# Fitting a minibinder to a Terriglobus acetyltransferase

Let's begin with a tyrosine. It sits on a strand of our target, a putative acetyltransferase from Terriglobus, and side chains from successive turns of a binder helix gather around it.

Here is the target: MEYLHTAEHPATRTPARYYRMVSPDGEHVGNINLRLDNSEAITRYAGHIGYEVLPEHRGHRYAANAVRLMIPIAREHGIDPLWITCDPGNTASRRTLELAGAEYVETVSVLYNNAIFLAGHPRKCRYRLQTAQESNAHKVPSEQP

And here is our 63-residue starting binder: MEELIKQLKENRKDKKKVLDSIHKKYKKSKSKKEKKELLEKYFDAYIAFTRTFDSLIIAIMKQ

That tyrosine is the target's Y18. The binder's second helix runs across it, forms a salt bridge to target R35, and continues to target A41 and Y45. The first helix reaches target L54, E56 and I116.

Each round makes substitutions in the best design so far, which we'll call the template. Every structure, and every verdict on whether binding rises, falls or holds, is computed rather than measured.

## Round 1: E2D and Y46W

With E2D and Y46W applied, predicted binding is enhanced. On the second helix, Y46 lay against target Y18 and N31 and hydrogen-bonded to N33; tryptophan spreads over target N31, I32, N33 and E52. On the first helix, the shorter D2 lets go of target I116. The broader ring may cover these strands better, though we can't separate the two effects. Both substitutions go forward.

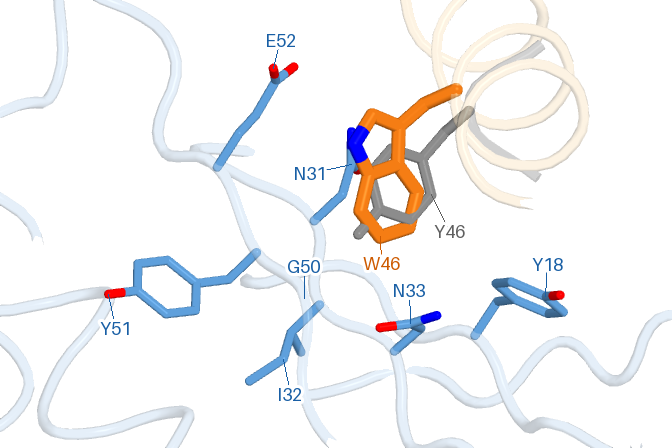
Y46W, old side chain gray and new orange, with target residues including N31, N33 and E52 in blue. These views use one predicted model apiece and draw its polar contacts as dashes; a bond that most other predictions lack is treated as absent in the text.

## Round 2: M61V

Following M61V, this binder is expected to bind about as tightly as the template. Near the end of the second helix, methionine reaches target E40, A41, Y45 and L111. Valine keeps only A41 and Y45, suggesting that the longer reach is dispensable. We keep M61.

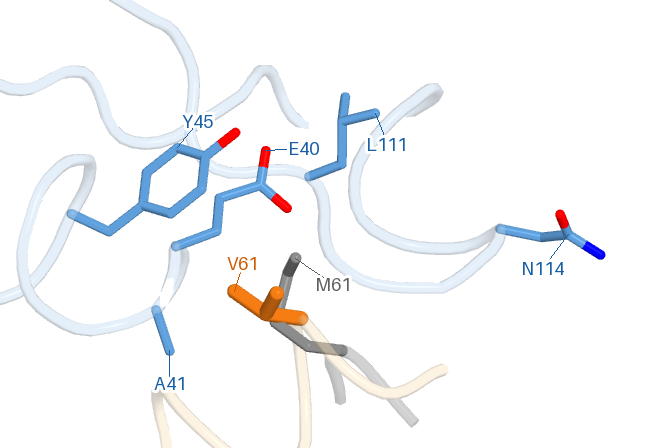
M61V beside target E40, A41, Y45 and L111.

## Round 3: I57T

I57T, when placed in the template, leaves modelled binding about where it was. Isoleucine meets target A41 and Y45, while the smaller, more polar threonine retains A41. This stretch of the second helix seems forgiving, and the template stands.

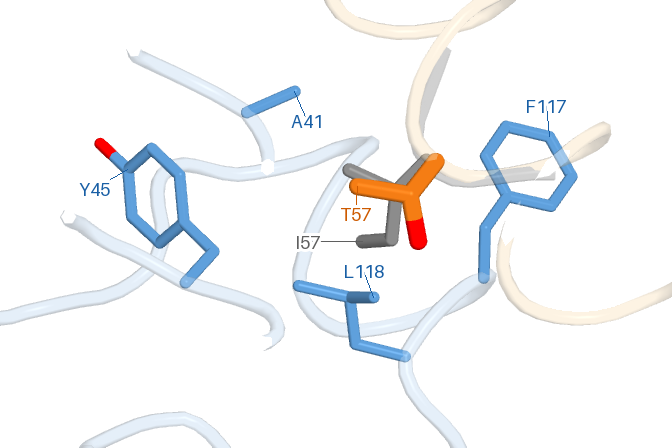
I57T near target A41 and Y45.

## Round 4: F43W and L56I

With F43W and L56I applied, predicted binding is greatly reduced. F43, on the second helix, nestles among target Y18, Y19, R20 and N31. Tryptophan keeps N31 but moves toward H28, G30, E52 and L54, and the binder shifts. Binder position 56 has no lasting contact either way, so I suspect the bulkier ring, although it isn't tested alone. Neither is kept.

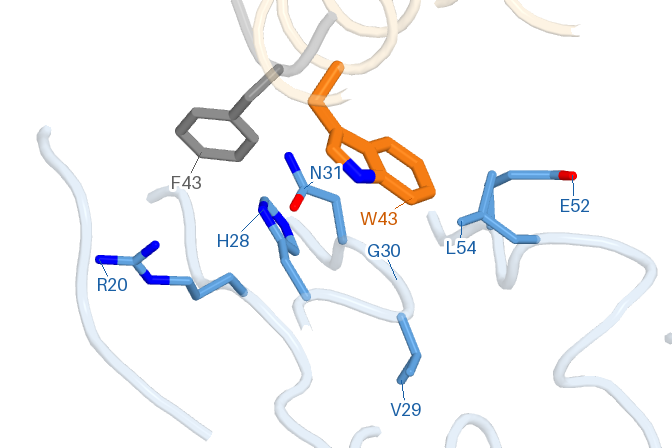
F43W among target R20, H28, N31 and E52.

## Round 5: W46Y and S55A

Following W46Y and S55A, we expect the binder to hold less tightly. Tyrosine hydrogen-bonds to target N33 and the backbone of G50, but gives up tryptophan's contact with I32. Alanine loses serine's faint touch on target R13. Perhaps ring coverage matters more than those hydrogen bonds, but either substitution could contribute, and we drop both.

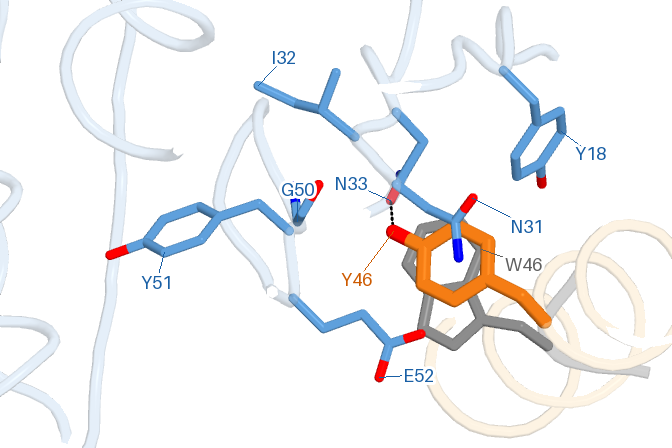
W46Y with target I32, N33 and G50.

## Round 6: K62M

Placing K62M in the template leaves computed binding essentially unchanged. Lysine, at the tip of the second helix, has no steady partner, and methionine only grazes target A11 and T12, probably burying too little surface to matter. K62 stays.

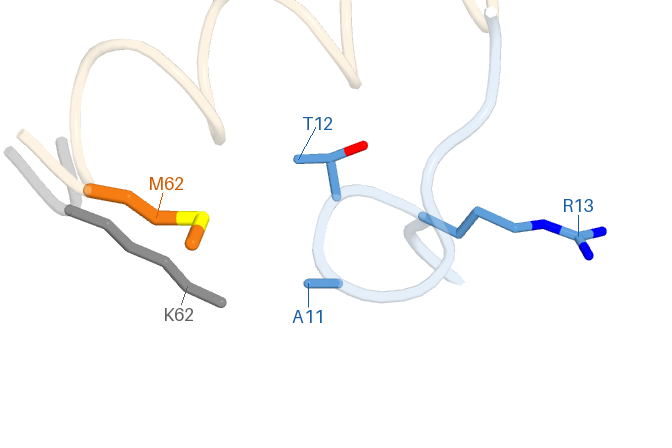
K62M near target A11, T12 and R13.

## Round 7: R51Q

With R51Q applied, binding is predicted to improve. Midway along the second helix, arginine rests on target Y18, whereas glutamine scarcely reaches it. Nothing new forms, so the contacts don't explain the gain; a shorter, neutral side chain may simply be easier to accommodate. Q51 joins the template.

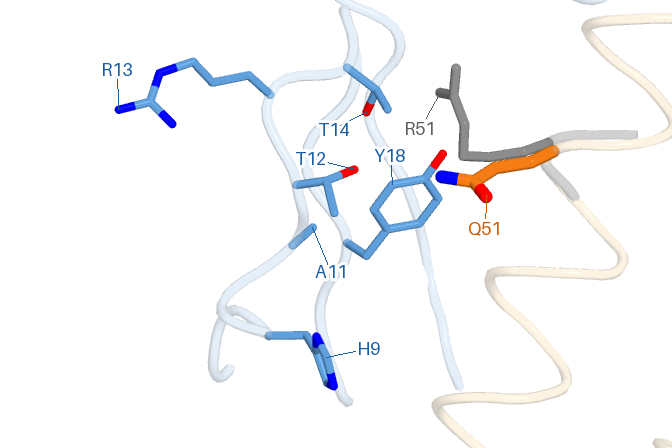
R51Q beside target H9, R13 and Y18.

## Round 8: W46F

Following W46F, the binder is expected to bind far less tightly. In this template, tryptophan covers target N31, I32, N33, G50 and Y51 and hydrogen-bonds to E52. Phenylalanine retains just N31, I32 and Y51. Now position 46 changes alone, and we can infer that the large indole, perhaps helped by its ring NH, suits this surface. We keep W46.

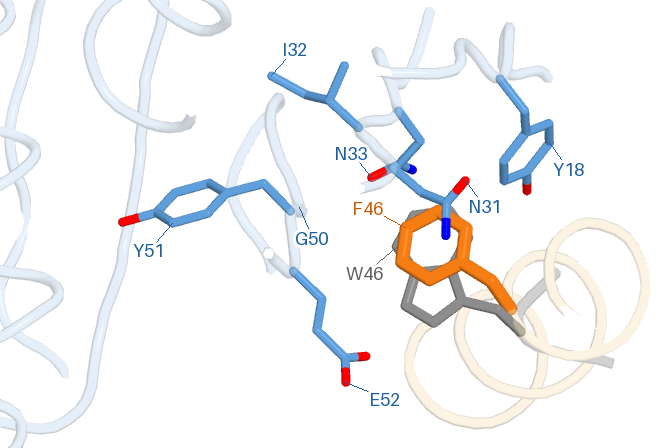
W46F among target N31, I32, N33, Y51 and E52.

## Round 9: T50N

T50N, placed in the template, shifts predicted binding sharply for the worse. Threonine, a turn beyond binder W46, lightly brushes target Y18, N33 and R35; asparagine brushes only R35, and binder Y42 stops packing against target E52. Such small changes hardly explain so large a loss, though threonine's compact, branched shape may matter. T50 stays.

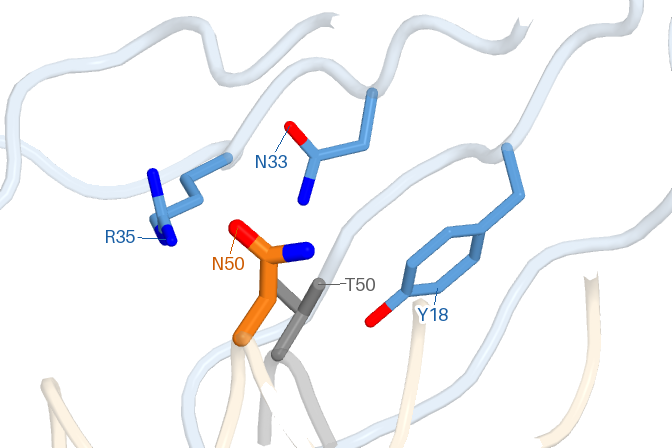
T50N with target Y18, N33 and R35.

## Round 10: Y42M

With Y42M applied, modelled binding is reduced. This second-helix tyrosine lies against target E52 and L54 and hydrogen-bonds to E52. Methionine preserves the hydrophobic contact with L54 but has no donor to offer the carboxylate, which plausibly accounts for the loss. We retain Y42.

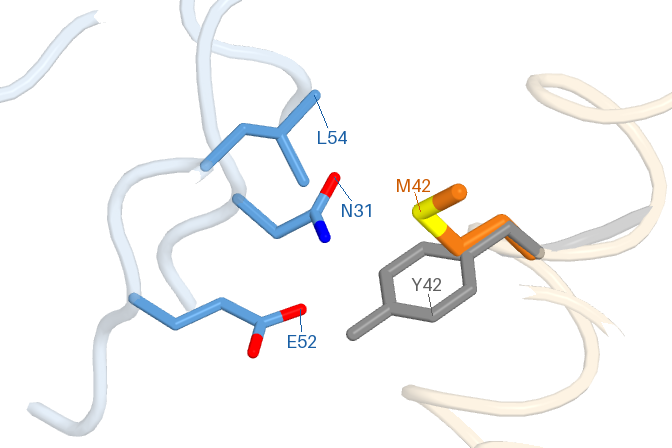
Y42M beside target E52 and L54.

## Round 11: F43Q

Following F43Q, the prediction is a looser hold on the target. Glutamine hydrogen-bonds to target R20 and stays against H28, but abandons phenylalanine's contacts with Y18, Y19 and N31, and the binder settles differently. A new polar bond apparently can't replace the ring's packing, so F43 remains.

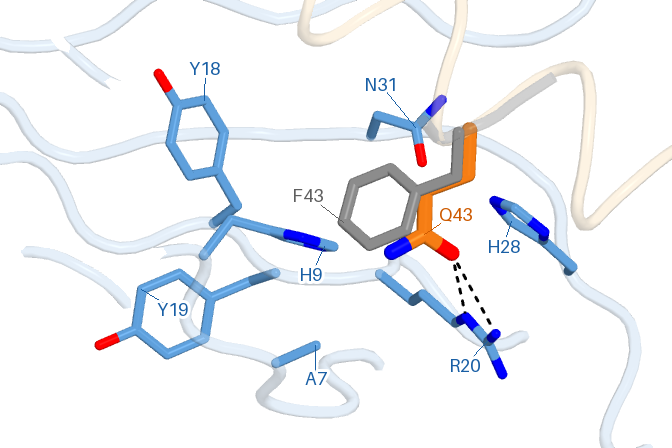
F43Q among target Y18, R20 and H28.

## Round 12: Y42L

Putting Y42L into the template moves computed binding steeply downward. Leucine loses tyrosine's hold on target E52 and only skims L54. Methionine also lost E52 but fared less badly, perhaps because its longer, flexible chain still reached L54 properly. Again we keep tyrosine.

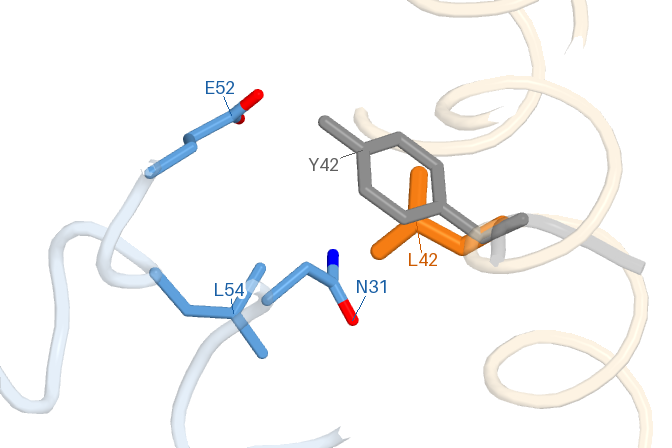
Y42L near target N31, E52 and L54.

## Round 13: Q63L

With Q63L applied, predicted binding is maintained. The binder's terminal glutamine makes only glancing contact with target N113, and leucine finds no regular partner. Little seems to be at stake here, and the template is unchanged.

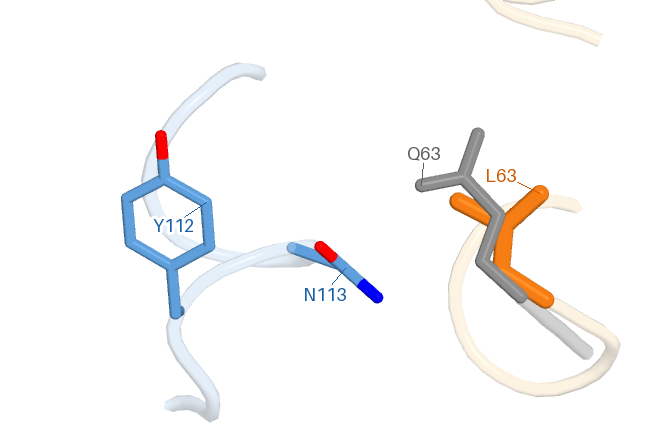
Q63L near target Y112 and N113.

## Round 14: Q51F and Q63L

Following Q51F and Q63L, we expect much weaker binding. Phenylalanine presses on target Y18, which glutamine only grazed, while binder residue 63 still just brushes target N113. Since Q63L alone was neutral, Q51F is the likely cause. Recall that arginine also leaned on Y18 and did worse than glutamine, so bulk here seems unwelcome. Neither goes forward.

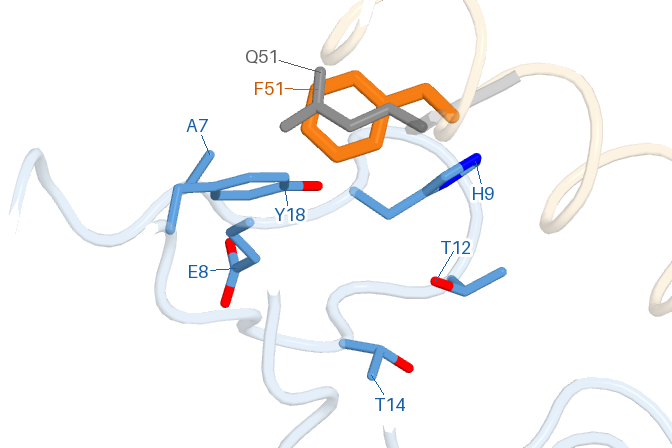
Q51F beside target H9 and Y18.

## Round 15: I47N

I47N, when placed in the template, shifts modelled binding very unfavorably. Isoleucine sits against target Y18; asparagine leaves it and hovers by N31 and N33. The binder repositions, and its F43 trades target Y18, Y19 and R20 for G30, E52 and L54. Hydrophobic contact at 47 probably helps hold the second helix in register. I47 stays.

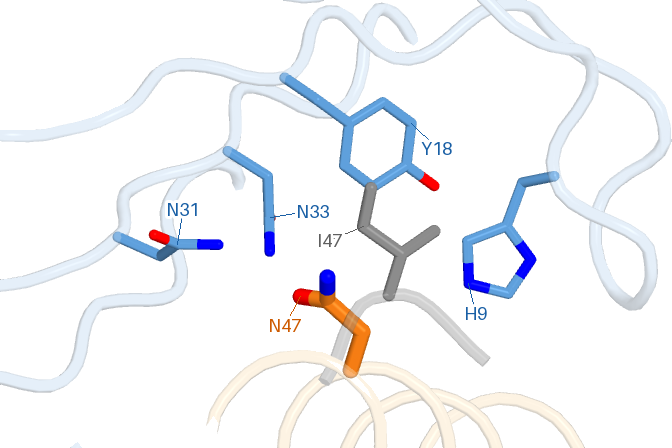
I47N with target Y18, N31 and N33.

## Round 16: Q51N

With Q51N applied, binding is predicted to weaken. Asparagine exchanges glutamine's light touch on target Y18 for packing against H9 and P10 and a hydrogen bond to H9. Those contacts don't explain a loss, but notice that every alternative at 51 engages the target more than glutamine and fares worse. We keep Q51.

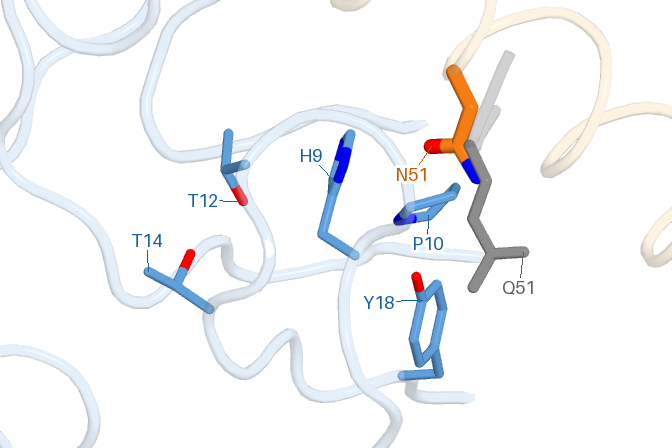
Q51N near target H9, P10 and Y18.

## Round 17: F43I

Following F43I, the modelled binder holds far less tightly. Isoleucine touches target L4 and H28, surrendering phenylalanine's contacts with Y18, Y19, R20 and N31. Hydrophobicity alone appears insufficient, as a branched chain can't span what the flat ring does. F43 stays.

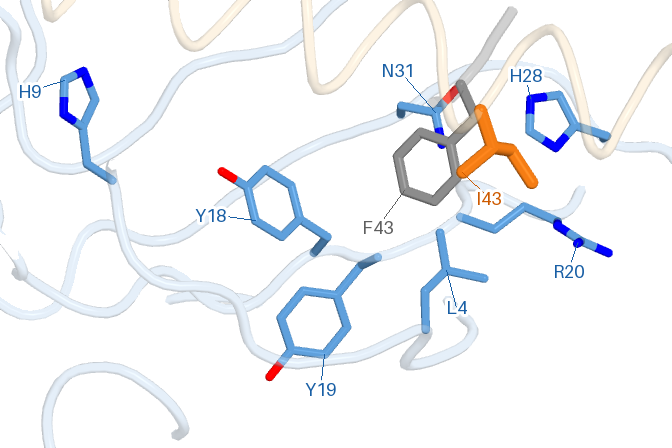
F43I among target L4, Y18, R20 and H28.

## Round 18: H23Y

H23Y, placed in the template, shifts predicted binding favorably. On the first helix, histidine touches only target P55. Tyrosine keeps that contact, adds L54 and hydrogen-bonds to E56, while binder W46 gains packing against target E52. Tyrosine's longer reach seems to suit this mixed hydrophobic and acidic edge, and we carry it forward.

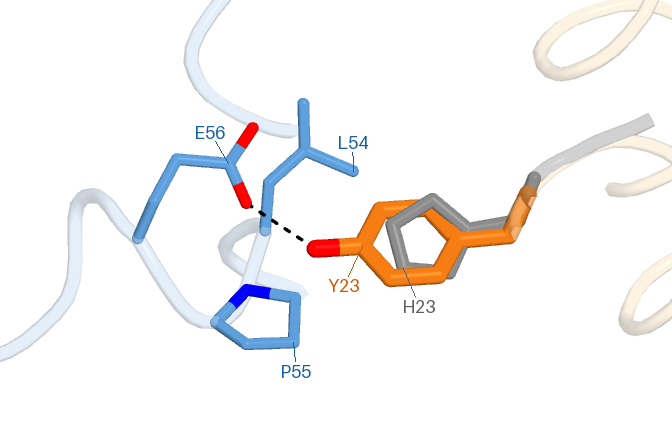
H23Y beside target L54, P55 and E56.

## What this target wants

Our best design carries E2D, H23Y, Y46W and R51Q. It is predicted to bind far better than the start, and its interface is modelled with confidence.

Here is its sequence: MDELIKQLKENRKDKKKVLDSIYKKYKKSKSKKEKKELLEKYFDAWIAFTQTFDSLIIAIMKQ

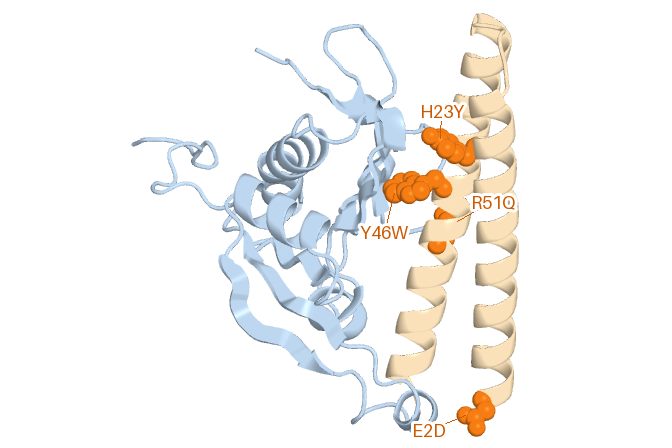
The final complex, target pale blue and binder pale orange, with side chains that differ from the start as orange spheres.

The predictions favor an aromatic cluster on the binder's second helix: tyrosine at 42 for target E52 and L54, phenylalanine at 43 for the surface around target Y18 and R20, and tryptophan at 46 across target N31 to N33 and G50 to E52. Beside these, they favor hydrophobic isoleucine at 47, compact threonine at 50 and a lightly engaged glutamine at 51. On the first helix, they prefer tyrosine at 23, reaching target E56.

Binder D54 keeps its salt bridge to target R35, though its worth goes untested. Binder positions 57 and 61 to 63 tolerate the substitutions tried, without gain.

The predictions advise against stripping the rings from 42 or 43, shrinking 46, putting asparagine at 47, 50 or 51, and probably adding bulk at 43 or 51. In the aromatic cluster, they favor keeping a well-fitted ring over trading its packing for a new hydrogen bond.